# Designing a minibinder against an Erysipelothrix glutaredoxin

The surface in question is a patch on a glutaredoxin from Erysipelothrix. Along one helical stretch, it offers the greasy side chains of methionine, alanine, tyrosine and leucine, interspersed with an asparagine and a glutamate. Next door, a loop runs into a proline and a serine at the start of another helix. A 93-residue minibinder covers the patch with three beta strands.

Target sequence: MTKIMMLTQDNCPKCMALKNYLELGLRNKYAEHIEVVKREDDPERFKSIALEHGIMATPVLIGGGEVLVDTNPSKVNAFFEKII

Starting binder: DEEIVEEAIEIMEEFFDKKNYKLKLIAYEVEDEKEGDEDIIVYYFYFKVKNKDDEEEIYKKIVKFSVPEDEEEEVSKKLKKALKKLLKEIKKQ

Every structure here, and every gain, loss or tie, is estimated by computation rather than measured. Each variant makes its swaps on the incumbent, the best design so far, and is judged against it.

1. The first variant changes binder glutamate 31 to phenylalanine and tyrosine 44 to serine. On the first strand, Glu31 lies against the target's Asn72, Pro73 and Ser74, hydrogen bonding to the serine's side chain and backbone. On the second, Tyr44 rests on target Tyr21 and Pro73. The pair is predicted to be very damaging, and no reliable binding pose emerges. Phenylalanine cannot make those hydrogen bonds and serine cannot fill a ring's space, so either could be responsible.

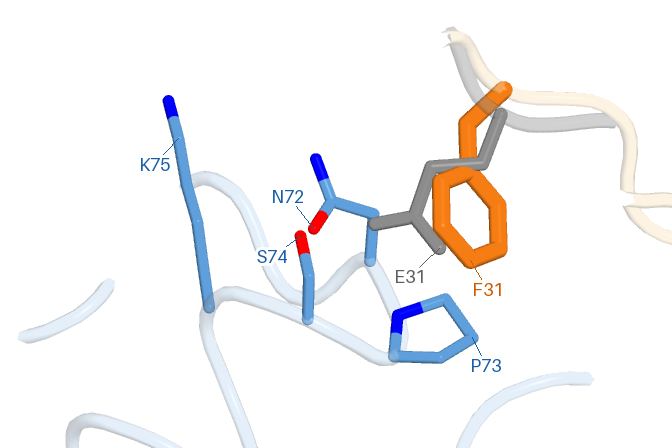
Glutamate 31 to phenylalanine, laid onto the earlier pose near target Asn72, Pro73 and Ser74, with the old side chain gray, the new one orange and the target's residues blue. In every panel, a dashed line is a polar contact in that particular model; the text follows the consensus of the predictions, so the two can differ.

2. Next come isoleucine 26 to glutamate and tyrosine 46 to phenylalanine. First-strand Ile26 leans on target Met16, while second-strand Tyr46 covers target Asn20, Tyr21 and Leu24. This variant is expected to be a stronger binder and becomes the incumbent. Phe46 keeps the same neighbors, and Glu26 only grazes Met16 and Asn20. The binder's Lys60 loses its hydrogen bond to Asn20 and its packing against target Glu23, though their salt bridge survives. A ring without a hydroxyl may suit the greasy Leu24, but the two swaps cannot be credited separately.

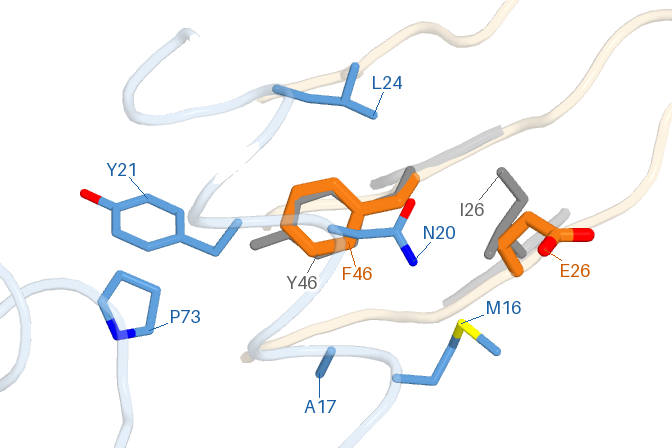
Tyrosine 46 to phenylalanine and isoleucine 26 to glutamate, with target Met16, Asn20, Tyr21 and Leu24.

3. Tyrosine 44 to phenylalanine removes the hydroxyl from the binder ring that meets target Tyr21 and Pro73. The predicted damage is severe, leaving no trustworthy pose. The contacts offer no explanation, since Tyr44 has no modelled hydrogen bond to the target.

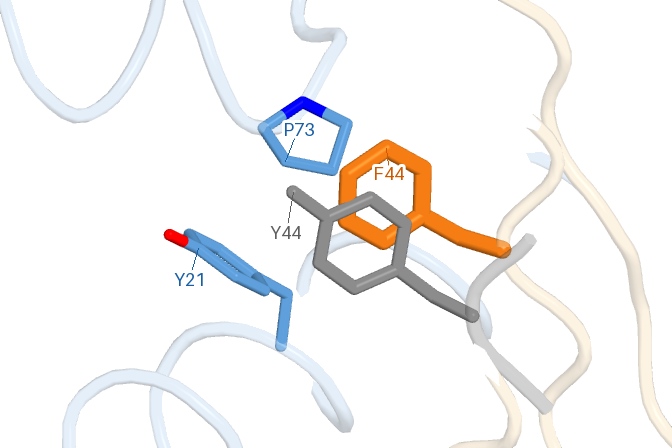
Tyrosine 44 to phenylalanine beside target Tyr21 and Pro73.

4. Phenylalanine 46 to glutamine replaces the binder ring lying over target Asn20, Tyr21 and Leu24. A much weaker binder is expected, and its placement is uncertain. A flexible, polar amide is probably a poor substitute for a broad, flat face against tyrosine and leucine.

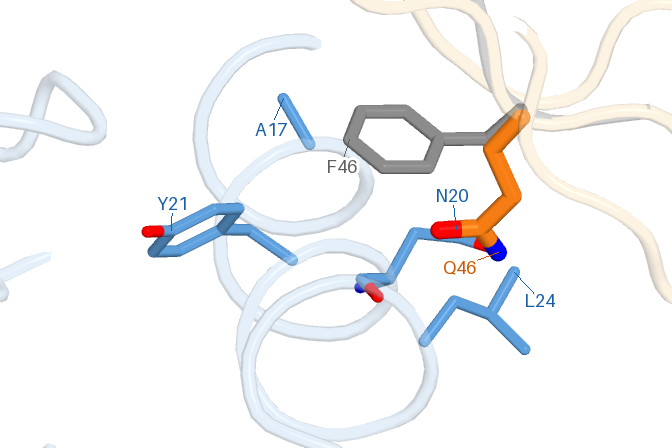
Phenylalanine 46 to glutamine, laid onto the earlier pose near target Asn20, Tyr21 and Leu24.

5. Two first-strand residues change together, alanine 27 to tryptophan and glutamate 31 to threonine. Ala27 sits against target Met16 and Ala17, and Glu31 holds target Ser74. The combination is predicted to be highly damaging, with no convincing pose. Tryptophan may crowd the helix, threonine may fall short of Ser74, or both.

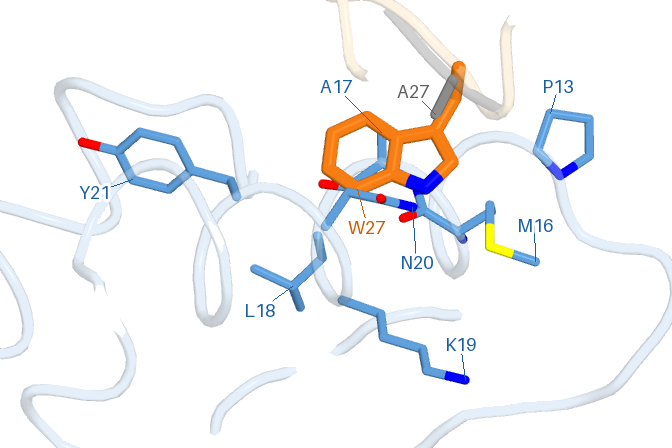
Alanine 27 to tryptophan, laid onto the earlier pose near target Met16, Ala17 and Asn20.

6. Glutamate 31 to threonine now accompanies glutamate 29 to valine. Also on the binder's first strand, Glu29 spans target Ala17 and Pro73, close to where Glu31 bonds to Ser74. This variant is expected to bind far more weakly and finds no dependable pose. Both replacements are short and branched, so lost reach is a plausible cause, though neither is isolated.

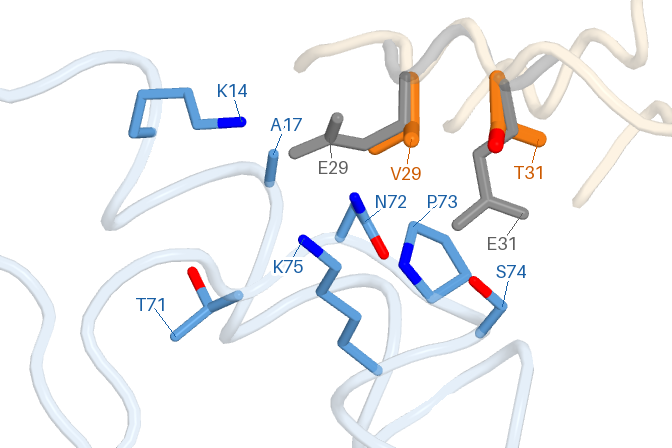
Glutamate 31 to threonine and glutamate 29 to valine, laid onto the earlier pose near target Ala17, Pro73 and Ser74.

7. On the binder's third strand, lysine 60 to arginine alters the residue that forms a salt bridge with target Glu23 and rests on Leu24. The swap is predicted to be very damaging, and the binder has no settled position. Because the positive charge is retained, the bulkier, flatter tip of arginine may be the trouble.

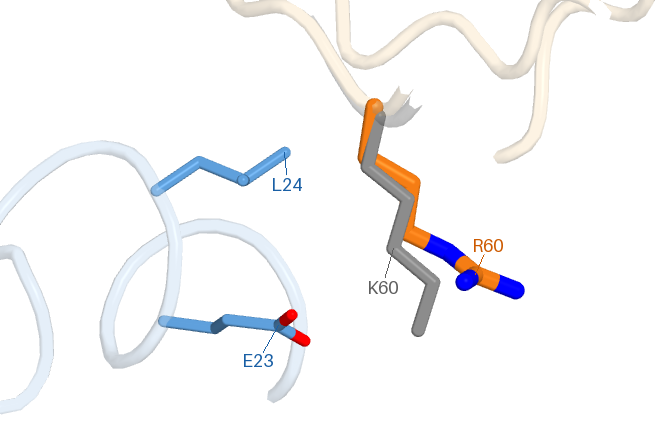
Lysine 60 to arginine, laid onto the earlier pose beside target Glu23 and Leu24.

8. This variant combines tyrosine 44 to phenylalanine with isoleucine 62 to glutamine. Tyr44 meets target Tyr21 and Pro73, while third-strand Ile62 by now only brushes target Leu24 and Gly25. Together the swaps are predicted to be advantageous, and both enter the incumbent. Phe44 keeps the old ring's partners, and Gln62 lightly touches Tyr21, Leu24 and Gly25. Since Phe44 alone fares badly in variant 3, Gln62 makes the difference in this pairing. A polar residue may suit the rim of the interface, but such faint contacts hardly explain the reversal.

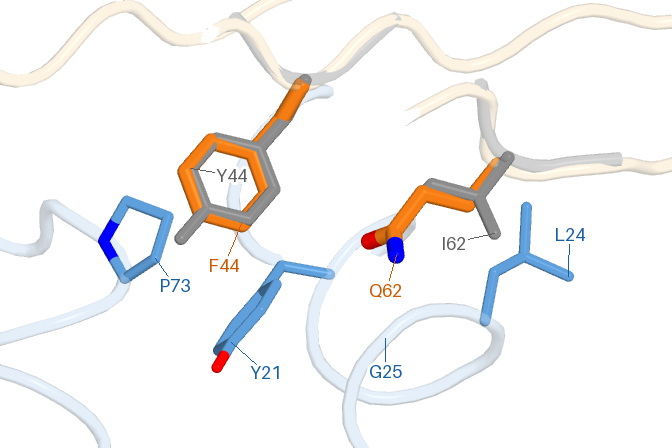
Tyrosine 44 to phenylalanine and isoleucine 62 to glutamine, with target Tyr21, Leu24, Gly25 and Pro73.

9. Glutamate 29 to lysine reverses the binder's charge between target Ala17 and Pro73. Much weaker binding is expected, with no credible pose. Neither neighbor can pair with a charge, which may count against lysine, although that does not explain why glutamate does better.

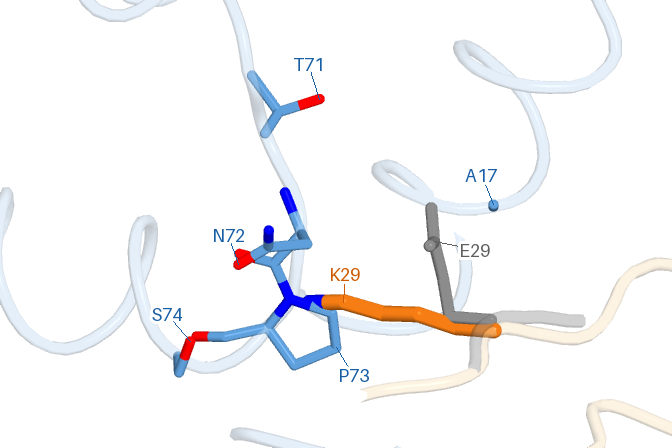
Glutamate 29 to lysine, laid onto the earlier pose near target Ala17 and Pro73.

10. Alanine 27 to serine adds a hydroxyl where the binder meets target Met16 and Ala17. The prediction is heavy damage, and no clear pose remains. A polar group may be costly against these nonpolar residues in this particular design, but that is only a tentative reading.

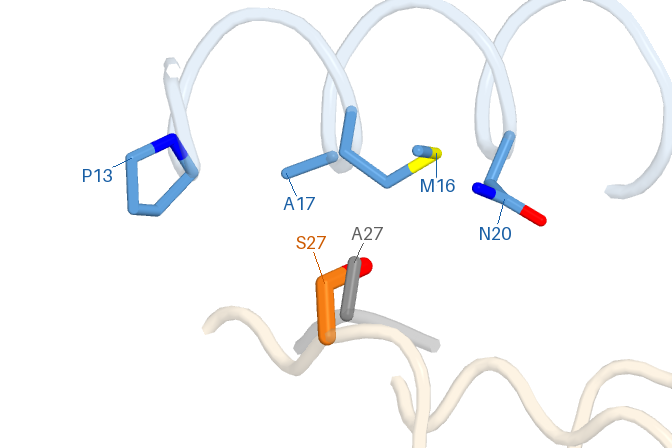
Alanine 27 to serine, laid onto the earlier pose near target Met16, Ala17 and Asn20.

11. Glutamate 29 to methionine puts an uncharged chain of similar length against target Ala17 and Pro73. The result is expected to be a stronger binder, and it takes over as incumbent. Met29 keeps both contacts and also reaches target Tyr21, while binder Glu33 regains a hydrogen bond to Ser74 seen in the starting design. Methionine probably fills this nonpolar hollow without the cost of burying a charge.

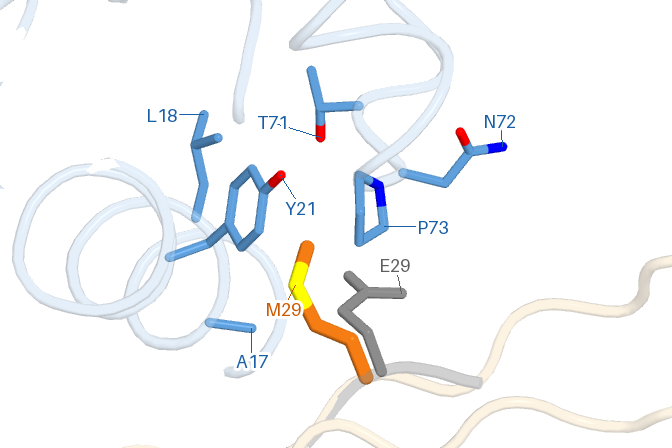
Glutamate 29 to methionine among target Ala17, Tyr21 and Pro73.

12. Alanine 27 to serine is paired with phenylalanine 47 to valine. Ala27 touches target Met16 and Ala17, whereas second-strand Phe47 has no lasting contact with the target. The swaps are predicted to be tolerated, with about the same standing, so the incumbent stays. Ser27 keeps alanine's contacts and hydrogen bonds to target Asn20, and Val47 remains out of contact. Met29 may steady the interface enough to accept the serine that hurts in variant 10, though Val47 is a second difference.

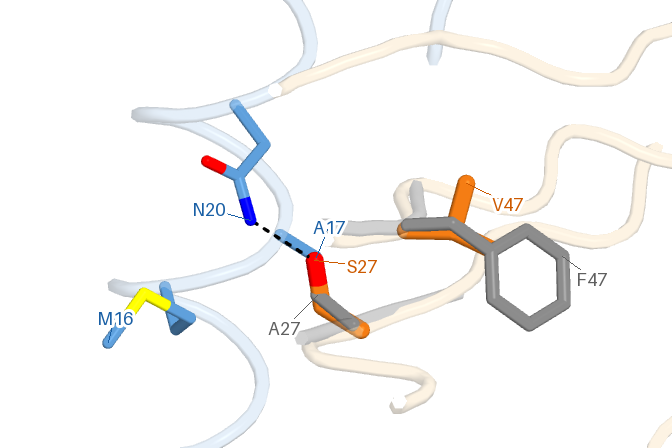
The variant carrying alanine 27 to serine and phenylalanine 47 to valine, with target Met16, Ala17 and Asn20.

13. Lysine 48 to glutamate flips a charge on the binder's second strand, at a position with no steady hold on the target. The swap is predicted to be neutral and is not kept. Glu48 also stays clear of the target. The salt bridge from binder Lys60 to target Glu23 disappears, suggesting that this link can be spared.

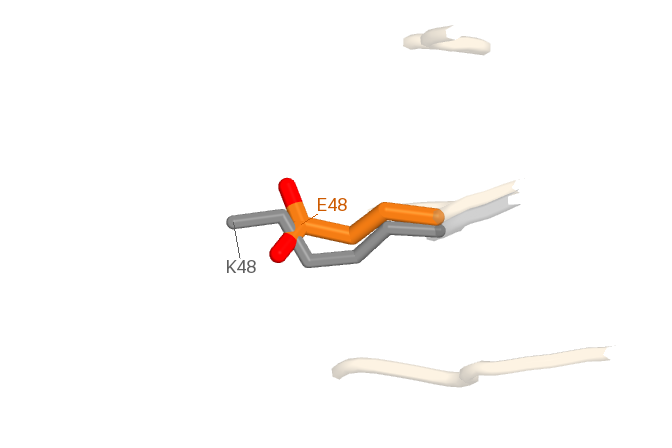
Lysine 48 to glutamate, with no target residue near enough to draw.

14. Here the swaps are phenylalanine 44 to methionine and lysine 60 to tryptophan. Phe44 lies on target Tyr21 and Pro73, and Lys60 reaches target Glu23 and Leu24. A far weaker binder is expected, lacking any reliable pose. Losing a flat ring at 44 or adding bulk at 60 could each be to blame. Given variant 13, the missing salt bridge alone seems an unlikely cause.

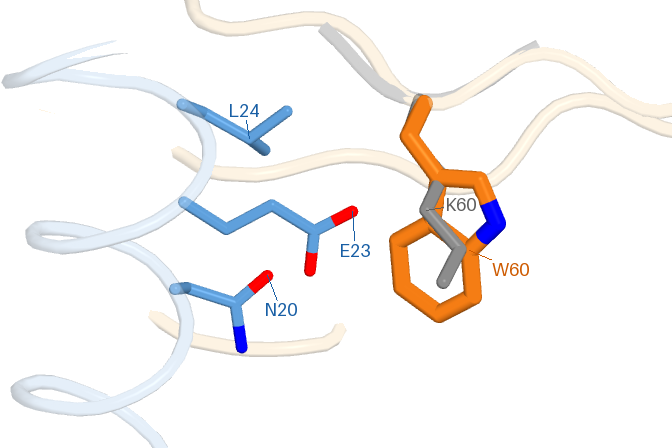
Lysine 60 to tryptophan, laid onto the earlier pose near target Asn20, Glu23 and Leu24.

15. Methionine 29 to leucine puts a branched side chain where the binder touches target Ala17, Tyr21 and Pro73. It is predicted to be very damaging. Leu29 still meets Ala17 and Pro73 but misses Tyr21, and binder Lys60 loses its salt bridge. Glutamate also misses Tyr21, so leucine's branched shape may matter as much as its shorter reach. Being greasy is apparently not enough.

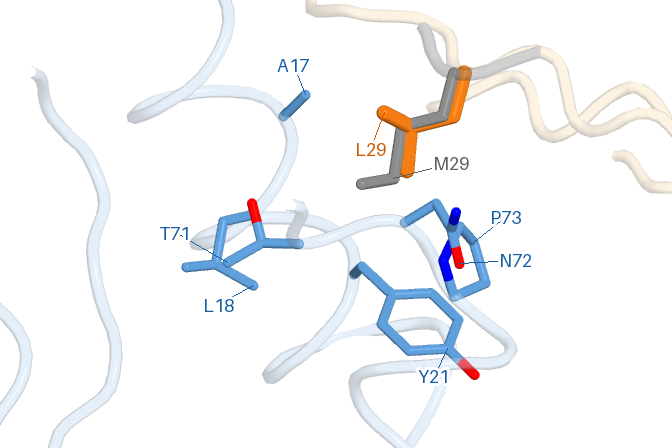
Methionine 29 to leucine among target Ala17, Tyr21 and Pro73.

16. Alanine 27 to serine comes with lysine 52 to arginine. Ala27 rests on target Met16 and Ala17, and Lys52 sits in a binder loop without steady target contact. The pair is predicted to be tolerated but brings no clear gain, leaving the incumbent in place. Ser27 keeps its packing, and both it and binder Glu26 hydrogen bond to target Asn20. Arg52 makes no lasting contact. The new bonds may merely repay the cost of pulling polar groups out of water.

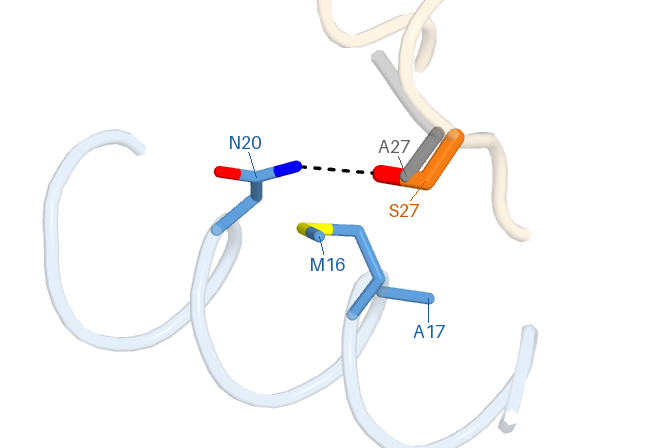
Alanine 27 to serine beside target Met16, Ala17 and Asn20.

The best design overall is variant 11, which carries Glu26, Met29, Phe44, Phe46 and Gln62. Its modelled interface is confident, and it is expected to be a much stronger binder than the starting design.

Final binder: DEEIVEEAIEIMEEFFDKKNYKLKLEAYMVEDEKEGDEDIIVYFFFFKVKNKDDEEEIYKKQVKFSVPEDEEEEVSKKLKKALKKLLKEIKKQ

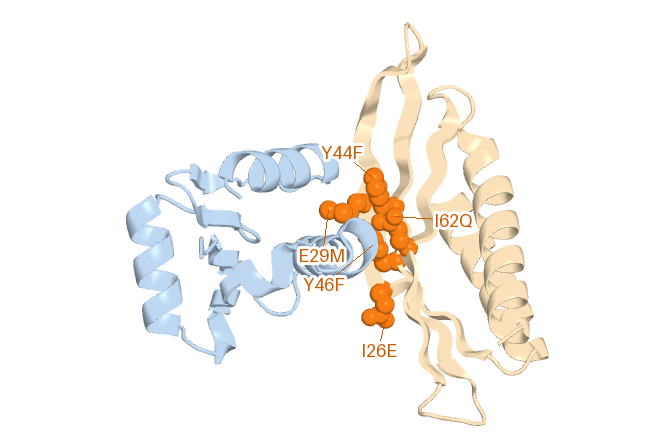
The whole final complex, with the target pale blue, the binder pale orange and the side chains that differ from the start as orange spheres.

The predictions favor a nonpolar center built around the target's Tyr21. Binder position 29 does best with a long, unbranched, uncharged methionine reaching Ala17, Tyr21 and Pro73. Aromatic rings at 44 and 46 cover the surface from Pro73 across to Leu24, with the caveat that Phe44 succeeds only alongside Gln62. Against Met16 and Ala17, position 27 favors a small residue: alanine serves, and serine matches it only in variants that carry Met29.

At the edges, the predictions favor keeping binder Glu31 and Glu33 as hydrogen-bond partners for target Ser74, although Glu31 is never changed alone and Glu33 is never changed at all. Lysine suits position 60, beside target Glu23 and Leu24, even if its salt bridge seems dispensable. Extra hydrogen bonds to target Asn20 bring no evident benefit. The choices to avoid are lysine or leucine at 29, glutamine at 46 and arginine at 60. On the weaker evidence of paired swaps, so are tryptophan at 27 or 60, valine at 29, and giving up the glutamate at 31 or the ring at 44.